Changes to an antibody Fv against a Methylomonas prophage regulatory protein

The target was a Methylomonas protein annotated as prophage CP4-57 regulatory, and the sequence used may be just one domain of it. The site lay on its C-terminal helices and adjoining loops, a surface of mixed charged, polar and aliphatic side chains.

Target sequence: MAKNIIMLLRFAAASEATGRPRTSFYRAIKAGLLPPPIKIGEASAWPSNEIEIINKAFIAGKSELEIKQLVSDLVAARAHAA

The starting binder, an antibody Fv of 223 residues: VH: QVQLQQSRAELARPGASVKMSCKASGYTYNYLTMQWVKQRPGQALEWIGYIFPELDVAKNNQKFKDKATLTADKSSSTAYMQLSSLTSDDSAVYYCARRHHQQRYWGQGTTLTVSS VL: DIVLTQSPAILSVTPGDSVSLSCRASQSVSEFLHWYQQRSHESPRLLITYIKVQASGIPSRFSGNGSGTDFTLNINSVETEDFGMYFCQQSDAMLGTFGGGTKLEIK

A model of the two together, with the target as the first chain:
Amino acid sequence: MAKNIIMLLRFAAASEATGRPRTSFYRAIKAGLLPPPIKIGEASAWPSNEIEIINKAFIAGKSELEIKQLVSDLVAARAHAA
Amino acid sequence: QVQLQQSRAELARPGASVKMSCKASGYTYNYLTMQWVKQRPGQALEWIGYIFPELDVAKNNQKFKDKATLTADKSSSTAYMQLSSLTSDDSAVYYCARRHHQQRYWGQGTTLTVSS
Amino acid sequence: DIVLTQSPAILSVTPGDSVSLSCRASQSVSEFLHWYQQRSHESPRLLITYIKVQASGIPSRFSGNGSGTDFTLNINSVETEDFGMYFCQQSDAMLGTFGGGTKLEIK
């Protein structure tokens, strides 16, 4: 079984992973369809497992409201990661 | 068809612990939280906490921090709640509910009676 | 912690009346506000999710509206099976806070 390493994706990789160019990517964050970045120093990054989960929800045909709820849950979970 | 099947009613003595279960069936999208809710007779629904098995995250309402322990077994699609140090105030119906990503579903409830 | 305040606590009506139930949040819950019906001795039943989206199988006489902190459940032409308890719930940031409920009873 392939291991699942959580990668911290910088913008270029996160943009490619979501299929969203810069304008669409940041608009999606503002609309709550993608999570805000975490900070590594001054740098912004996006956890790859969160992007994967969101991508799977889009592929499954979840509504925009369901995806916004999922993003809210993912961001909240960051504070409680075991 | 999605169903949440909860374990049978429990009778317990003060000071004991009980562990109740909630098994999900008929739906396999696993990015869902399982919520737990308490309701004493004639009273409002009270949120206990949630577990998000895919993220390995659980959180209790502060009121239930030392009362309830939430766990899950992903392979059996079963969530568990253990209630410890039982008192008569713990006598209630306890519901599981599957929250988020899908329609909201409720289990049938597990009645806990704590008596001397 | 977010507090949901429902009003009125009790609403007495005659079948055929149209009613509105209120839920006020202590802070914004975005779109993550839901309405449940609970009849005596039953599990809660989802009526409206995300403020205004009807759950599957829910009659059109139930509708929801509101934004931010102020939310309303409307029941157009109350039927006898509609009497019971109504709860609002918020789910922002995986919280699951419930309001205290409104009892809809026959006048």
């Amino acid at each position: 079984m392939a291991k699942n390493i959580i990668m911290l994706l910088r913008f270029a990789a996160a943009s490619e992973a979501t299929g969203r160019p810069r304008t669409s990517f940041y608009r999606a964050i503002k609309a709550g369809l993608l999570p805000p970045p975490i900070k590594i120093g001054e740098a912004s990054a996006w956890p790859s497992n969160e992007i994967e989960i969101i991508n799977k929800a889009f592929i499954a045909g979840k509504s925009e409201l369901e995806i916004k709820q999922l993003v809210s849950d993912l961001v909240a979970a960051r504070a409680h990661a075991a | 068809q999605v169903q949440l099947q909860q374990s049978r009613a429990e009778l317990a003595r003060p000071g004991a612990s009980v562990k109740m279960s909630c098994k999900a069936s008929g739906y396999t999208y696993n990015y869902l939280t399982m919520q737990w809710v308490k309701q004493r007779p004639g009273q409002a629904l009270e949120w206990i906490g949630y577990i998000f098995p895919e993220l390995d995250v659980a959180k209790n309402n502060q009121k239930f921090k030392d009362k309830a322990t939430l766990t899950a077994d992903k392979s059996s699609s079963t969530a568990y709640m253990q209630l410890s140090s039982l008192t008569s105030d713990d006598s209630a119906v306890y519901y599981c509910a599957r929250r988020h990503h899908q329609q909201r579903y409720w289990g049938q409830g597990t009645t806990l009676t704590v008596s001397s | 912690d977010i507090v949901l305040t429902q009003s009125p606590a009790i609403l007495s009506v005659t079948p055929g009346d149209s009613v509105s139930l209120s839920c006020r949040a202590s802070q914004s819950v975005s779109e993550f506000l839901h309405w449940y019906q609970q009849r005596s001795h039953e599990s809660p039943r989802l009526l409206i999710t995300y403020i205004k989206v009807q759950a599957s199988g829910i009659p059109s006489r139930f509708s929801g509206n509101g934004s931010g902190t102020d939310f309303t459940l409307n029941i157009n032409s109350v039927e006898t099976e509609d009497f019971g308890m109504y709860f609002c719930q918020q789910s922002d940031a995986m919280l699951g806070t419930f309001g205290g409920g409104t009892k809809l009873e026959i006048k």

All structures and binding outcomes here were computed, and none was measured. Binder residues carry H: or L: for the heavy or light chain, numbered sequentially along each, while target residues have no prefix. Each design was made from the best one so far, the incumbent, and compared with it.

The first design set tyrosine in place of H:Arg99 against the starting Fv, and the predicted advantage went to the incumbent by a wide margin. This CDR-H3 arginine had rested against Gln69. The variant could not be placed reliably, so I could only infer that a rigid, neutral ring was a poor substitute for a flexible, positive side chain.

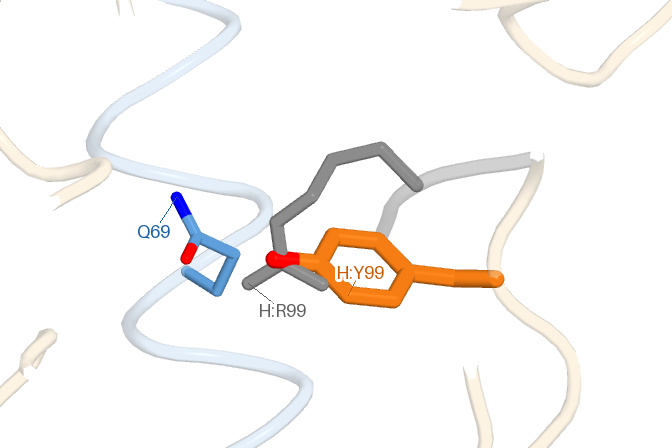
Tyrosine (orange) in place of H:Arg99 (gray), with the variant laid onto the incumbent's pose and target Gln69 in blue. These views use one predicted model apiece and draw its polar contacts as dashes; only those that persist from model to model count as bonds in the text.

According to the model, phenylalanine in place of L:Val53 with tyrosine in place of L:Ala93 likely had little effect on binding. The phenylalanine, in CDR-L2, made fuller contact with Leu65, but the tyrosine, in CDR-L3, lost the backbone hydrogen bond to Ser72. Gains and losses may have cancelled, and the incumbent stayed.

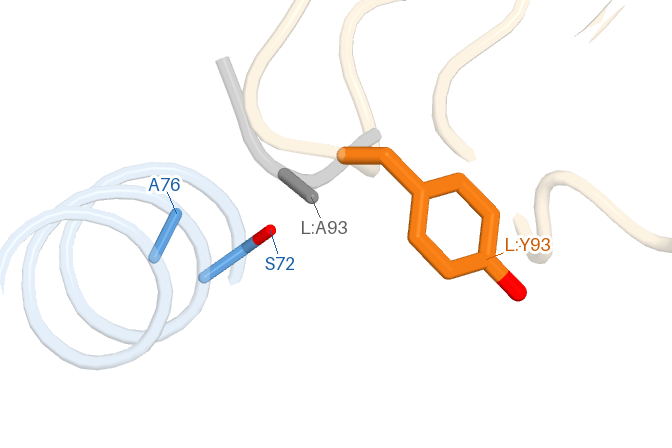
Tyrosine in place of L:Ala93, with target Ser72 and Ala76.

Isoleucine in place of L:Phe32 was examined next, and predicted binding was greatly diminished. The CDR-L1 ring had lain across Lys68, Gln69 and Ser72, and without it no dependable pose emerged. A flat aromatic face probably covered that turn of helix in a way a smaller, branched side chain could not.

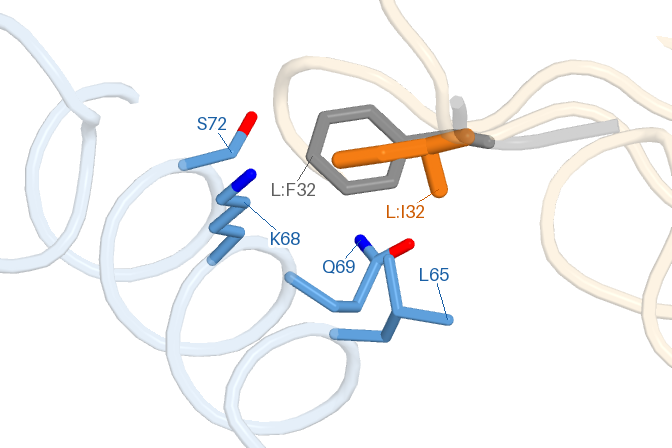
Isoleucine in place of L:Phe32, with target Leu65, Lys68, Gln69 and Ser72.

For proline in place of H:Lys59 with isoleucine in place of L:Ala93, predicted binding moved in neither direction, and neither was kept. Proline met His80 from CDR-H2 as lysine had, suggesting that this contact needed no charge. The isoleucine only grazed Ser72 and Ala76 and gave up the backbone hydrogen bond, while elsewhere H:Gln102 gained one to Glu66.

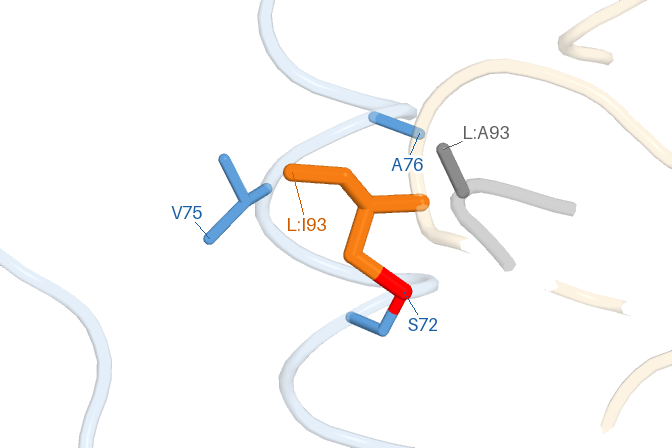
Isoleucine in place of L:Ala93, with target Ser72, Val75 and Ala76.

Bearing phenylalanine in place of H:Gln102 and alanine in place of L:Ser91, the binder was predicted to bind less strongly. The CDR-L3 serine had made both side-chain and backbone hydrogen bonds to Gln69, whereas the CDR-H3 glutamine had hardly reached Glu66. Losing the hydroxyl was a plausible cost, but with paired changes and an uncertain pose I could not assign the blame.

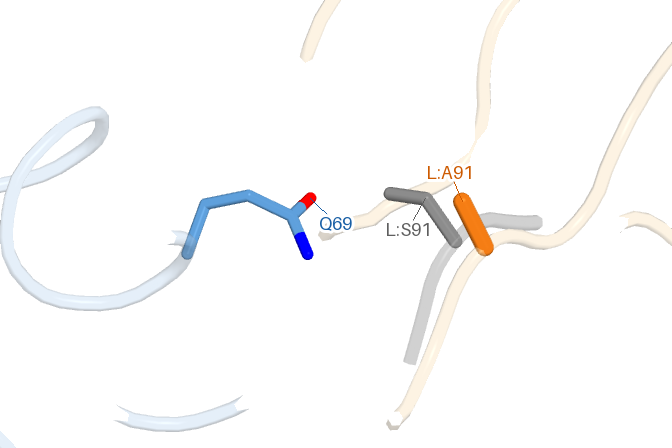
Alanine in place of L:Ser91, with target Gln69.

With tryptophan in place of H:Gln102 and glutamate in place of L:Met94, modelled binding appeared much diminished. The CDR-L3 methionine had sat against Asp73 and Ala77, so glutamate would have brought one carboxylate toward another. The bulky tryptophan may also have crowded Glu66, though there was no trustworthy structure in which to check either idea.

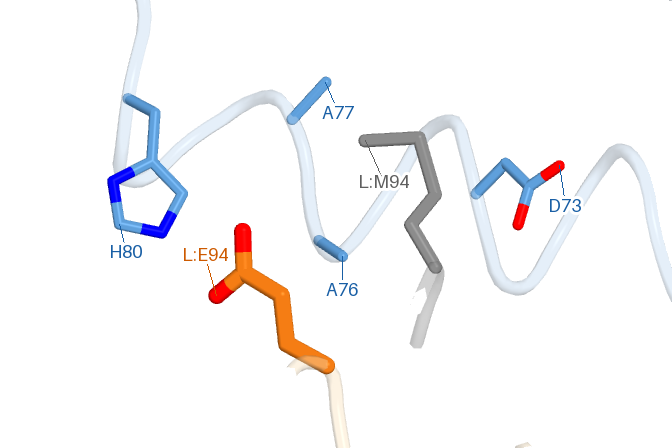
Glutamate in place of L:Met94, laid onto the incumbent's pose, with target Asp73, Ala76, Ala77 and His80.

Arginine in place of L:Ala93 with tyrosine in place of L:Met94, set against the incumbent, gave a predicted tie. The arginine kept the backbone bond to Ser72, the tyrosine exchanged Asp73 and Ala77 for Ala76, and L:Asp92 lost its hydrogen bond to Ser72. CDR-L3 seemed to accommodate larger residues without profiting from them, and the starting Fv remained the incumbent.

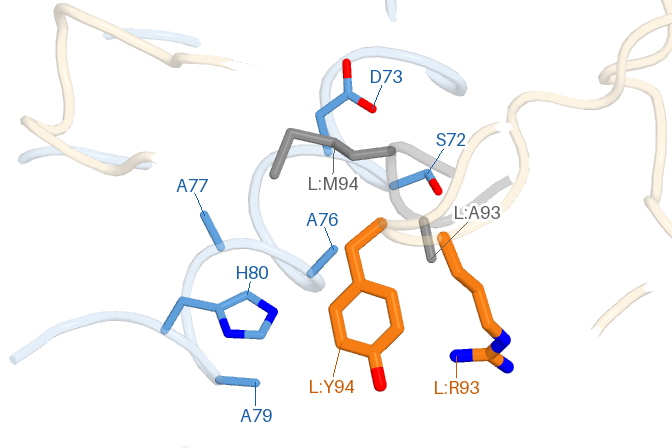
Tyrosine in place of L:Met94 and arginine in place of L:Ala93, with target Ser72, Asp73, Ala76 and Ala77 among the residues drawn.

The model indicated that asparagine in place of H:His101 with glycine in place of L:Ala93 likely enhanced binding. The histidine had only brushed Lys62 and Glu66, but asparagine made a hydrogen bond to Lys62 and a backbone one to Glu66. Next door, H:Gln102 now bonded to Ser63 and engaged Glu66 through packing and a backbone hydrogen bond. Glycine preserved the bond to Ser72. A better seated CDR-H3 was an attractive explanation, although either change could have contributed. Both were carried forward.

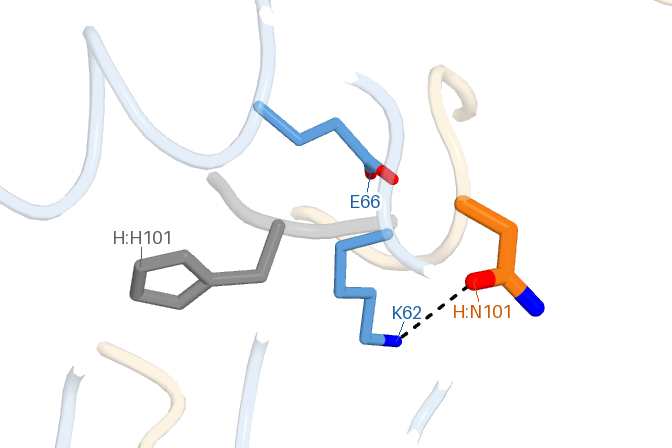
Asparagine in place of H:His101, with the old binder laid onto the new pose beside target Lys62 and Glu66.

Serine in place of L:Gly93 was then examined, and it diminished predicted binding. The backbone bond to Ser72 survived and H:Tyr29 even gained a hydrogen bond to the backbone of Ala57, so the contacts did not explain the loss. Glycine, which stayed, may have allowed a loop conformation less accessible to serine.

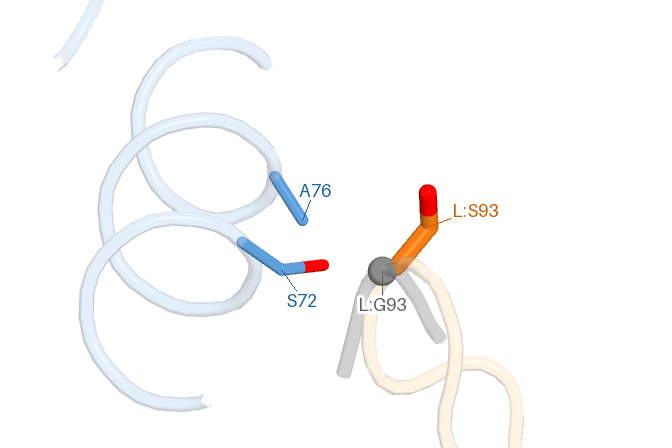
Serine in place of L:Gly93, with target Ser72 and Ala76.

For alanine in place of H:Val57 with leucine in place of L:Asp92, the direction of predicted binding was upward. In CDR-H2, valine had touched Ala77 and His80. Alanine retained His80, and H:Tyr50 now packed against that histidine and hydrogen-bonded to it, perhaps because there was more room. Leucine gave up the aspartate's hydrogen bond to Ser72, which was apparently dispensable here. The pair entered the incumbent, with their separate contributions unresolved.

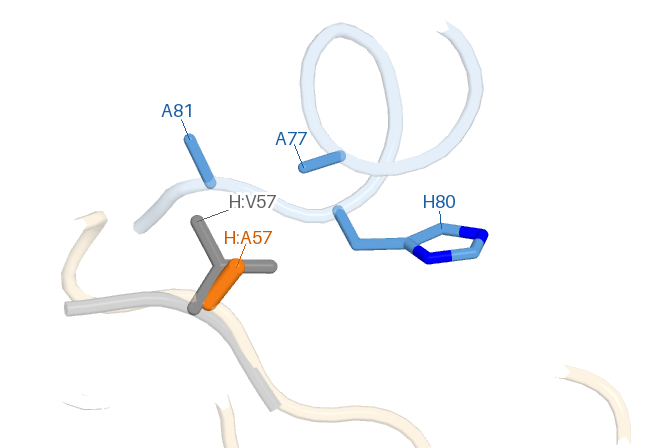
Alanine in place of H:Val57, with target Ala77, His80 and Ala81.

Carrying aspartate in place of H:Tyr31 and tyrosine in place of H:Arg99, the binder was expected to bind far less strongly, and its pose was unreliable. The CDR-H1 tyrosine had covered Ile53 and Lys56 and hydrogen-bonded to the lysine. The arginine by now had a salt bridge to Asp73 as well as its Gln69 contact. Since the arginine change had already done badly alone, this said little about the aspartate.

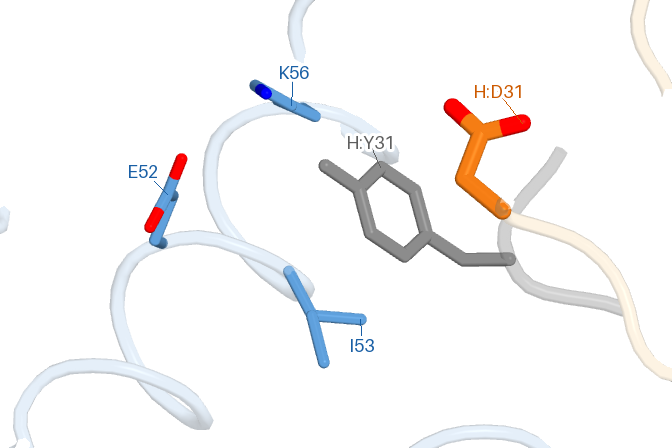
Aspartate in place of H:Tyr31, laid onto the incumbent's pose, with target Glu52, Ile53 and Lys56.

With aspartate in place of H:His100, computed binding appeared essentially unaffected. The histidine had scarcely met Lys62 and Glu66, and aspartate formed a salt bridge with the lysine. However, H:Gln102 lost its Ser63 hydrogen bond and its packing against Glu66, which may have offset the gain. Histidine was retained.

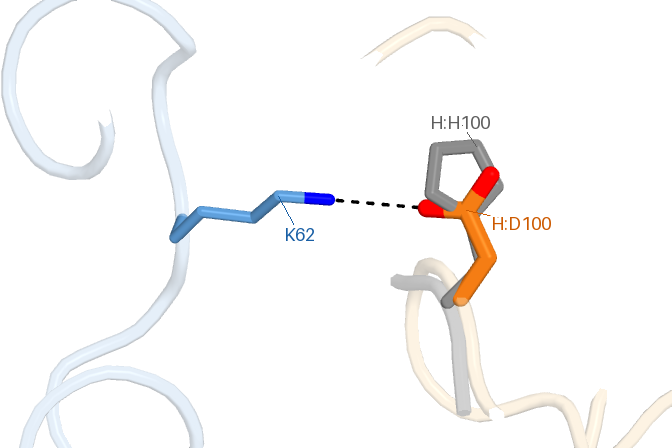
Aspartate in place of H:His100, with target Lys62.

Between alanine in place of L:Met94 and the incumbent, the predicted advantage went to the variant, which became the new incumbent. Alanine lost Ala77 but kept the packing and backbone hydrogen bond that methionine by then made with Asp73. H:Phe52 regained contact with Asp73, while H:Tyr50 let go of His80. I inferred that a smaller side chain let the two chains settle better around Asp73.

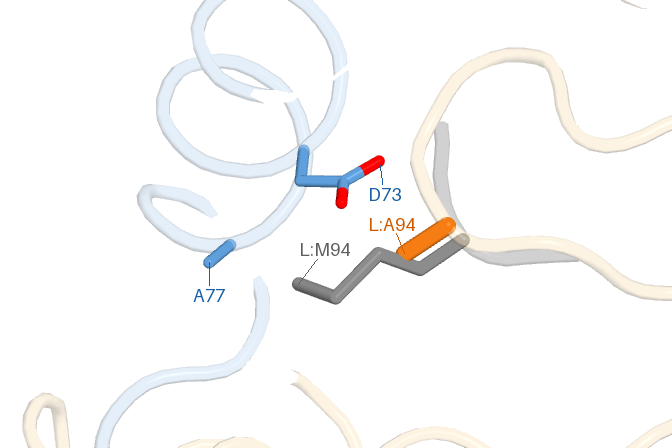
Alanine in place of L:Met94, with target Asp73 and Ala77.

On this new background, aspartate in place of H:His100 likely left binding about the same, by the model's account, and was not adopted. The Lys62 salt bridge again came with the same losses at H:Gln102, and the carboxylate also lay close to Glu66. With opposite target charges so near each other, attraction to one probably brought repulsion from the other.

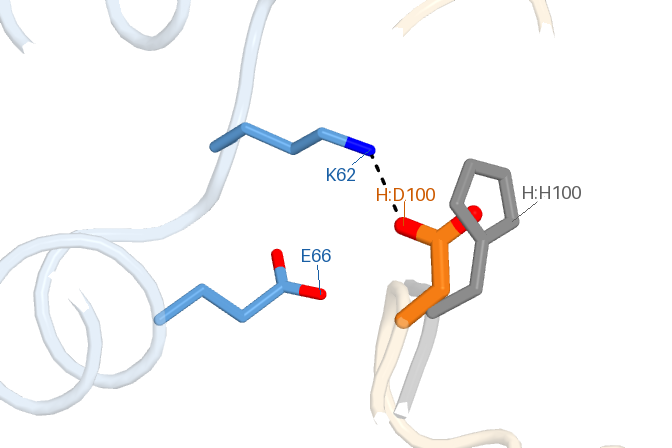
Aspartate in place of H:His100, with target Lys62 and Glu66.

The next design had phenylalanine in place of H:Tyr29 and glycine in place of H:Gln102, and predicted binding was diminished. The CDR-H1 tyrosine had leaned on Lys56, Ala57 and Lys62, yet phenylalanine held no consistent contact. Glycine kept the backbone bond to Glu66 but had no side chain to pack there or to reach Ser63. Either loss could have accounted for the result.

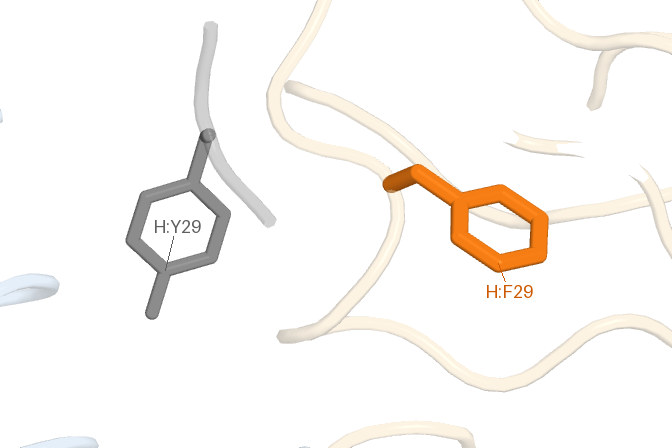
Phenylalanine in place of H:Tyr29, with the old binder laid onto the new pose and no target residue near enough to draw.

For phenylalanine in place of H:Tyr29 with aspartate in place of H:Tyr31, predicted binding went steeply downward, and the model found no convincing placement. Together these tyrosines had covered Ile53, Lys56, Ala57 and Lys62. Aspartate might in principle have paired with Lys56, but it could hardly replace a ring against Ile53. Neither change was tested alone.

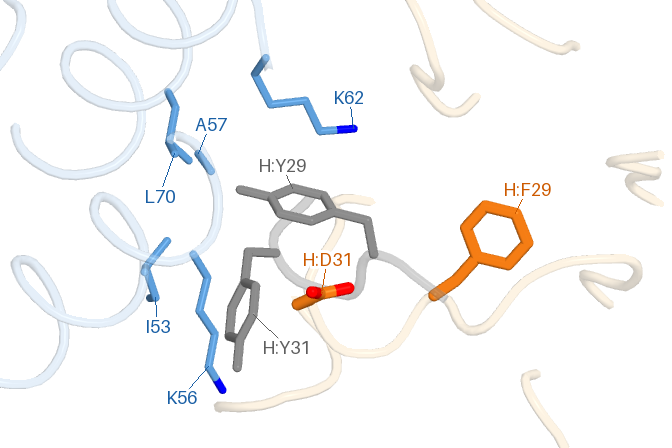
Phenylalanine in place of H:Tyr29 and aspartate in place of H:Tyr31, laid onto the incumbent's pose, with target Ile53, Lys56, Ala57, Lys62 and Leu70.

Bearing lysine in place of H:Thr33 and isoleucine in place of H:His100, the binder was predicted to bind less strongly. Where the CDR-H1 threonine had just reached Asp73, lysine formed a salt bridge, but H:Arg99 and H:Phe52 both lost their hold on that aspartate. Isoleucine lacked even the histidine's glancing contacts, and H:Gln102 lost Ser63. The new salt bridge seemed to have come at the expense of existing partners.

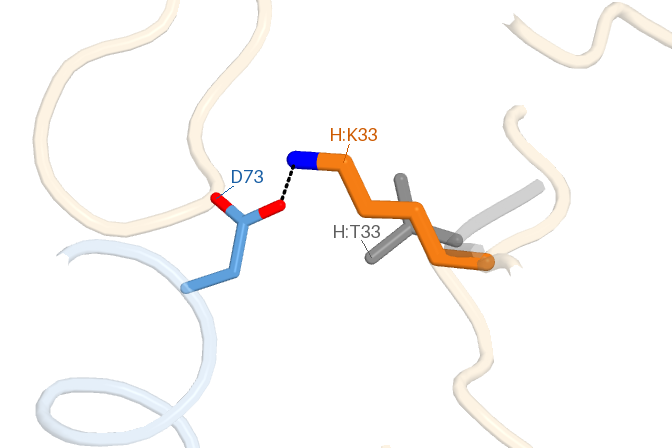
Lysine in place of H:Thr33, with target Asp73.

With valine in place of H:Ala57 and methionine in place of L:Tyr50, modelled binding appeared diminished. Alanine had by now nestled against Ala77, His80 and Ala81, whereas valine reached only Ala77, and H:Asp56 lost its main-chain bond to Ala82. In CDR-L2, methionine kept Leu65 but not the tyrosine's contacts with Glu66 and Gln69. CDR-H3 also lost hydrogen bonds to Lys62 and Ser63. Both changes plausibly contributed, and neither was kept.

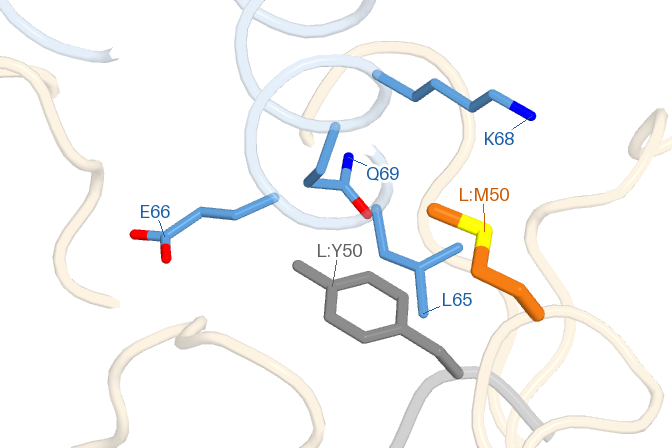
Methionine in place of L:Tyr50, with target Leu65, Glu66, Lys68 and Gln69.

The best design overall therefore carried alanine in place of H:Val57, asparagine in place of H:His101, leucine in place of L:Asp92, glycine in place of L:Ala93 and alanine in place of L:Met94. It was predicted to bind far better than the start, with a confidently modelled interface.

Its sequence: VH: QVQLQQSRAELARPGASVKMSCKASGYTYNYLTMQWVKQRPGQALEWIGYIFPELDAAKNNQKFKDKATLTADKSSSTAYMQLSSLTSDDSAVYYCARRHNQQRYWGQGTTLTVSS VL: DIVLTQSPAILSVTPGDSVSLSCRASQSVSEFLHWYQQRSHESPRLLITYIKVQASGIPSRFSGNGSGTDFTLNINSVETEDFGMYFCQQSLGALGTFGGGTKLEIK

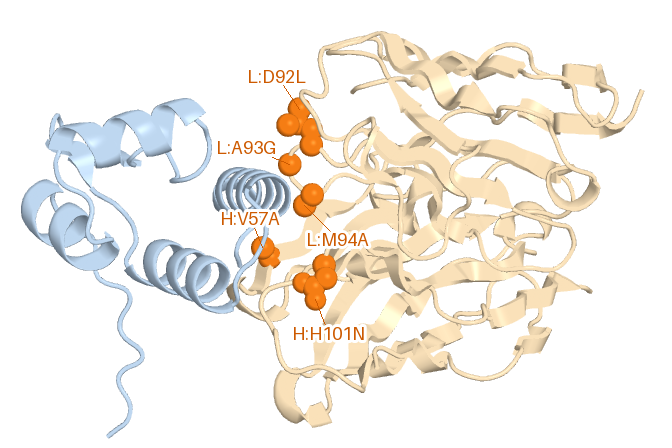
The whole final complex, with the target pale blue, the binder pale orange and the side chains that differ from the start as orange spheres.

Against this target, the predictions favored aromatic faces laid along the helices: L:Phe32 and L:Tyr50 over the stretch from Leu65 to Ser72, H:Tyr29 and H:Tyr31 around Lys56, and H:Phe52 on Asp73 and Leu74. They favored arginine at H:99 for Gln69 and Asp73, serine at L:91 for Gln69, and neutral amides at H:101 and H:102 for Lys62, Ser63 and Glu66. Small residues were preferred where the main chain approached the target, at H:57 near His80 and at L:93 and L:94 near Ser72 and Asp73. Single changes supported the choices at H:99, L:32, L:93 and L:94, while the rest depended on paired changes or contacts alone. The predictions argued against stripping out the rings or the arginine, against placing an acid beside Asp73, and against counting on a new salt bridge that displaced contacts already in place.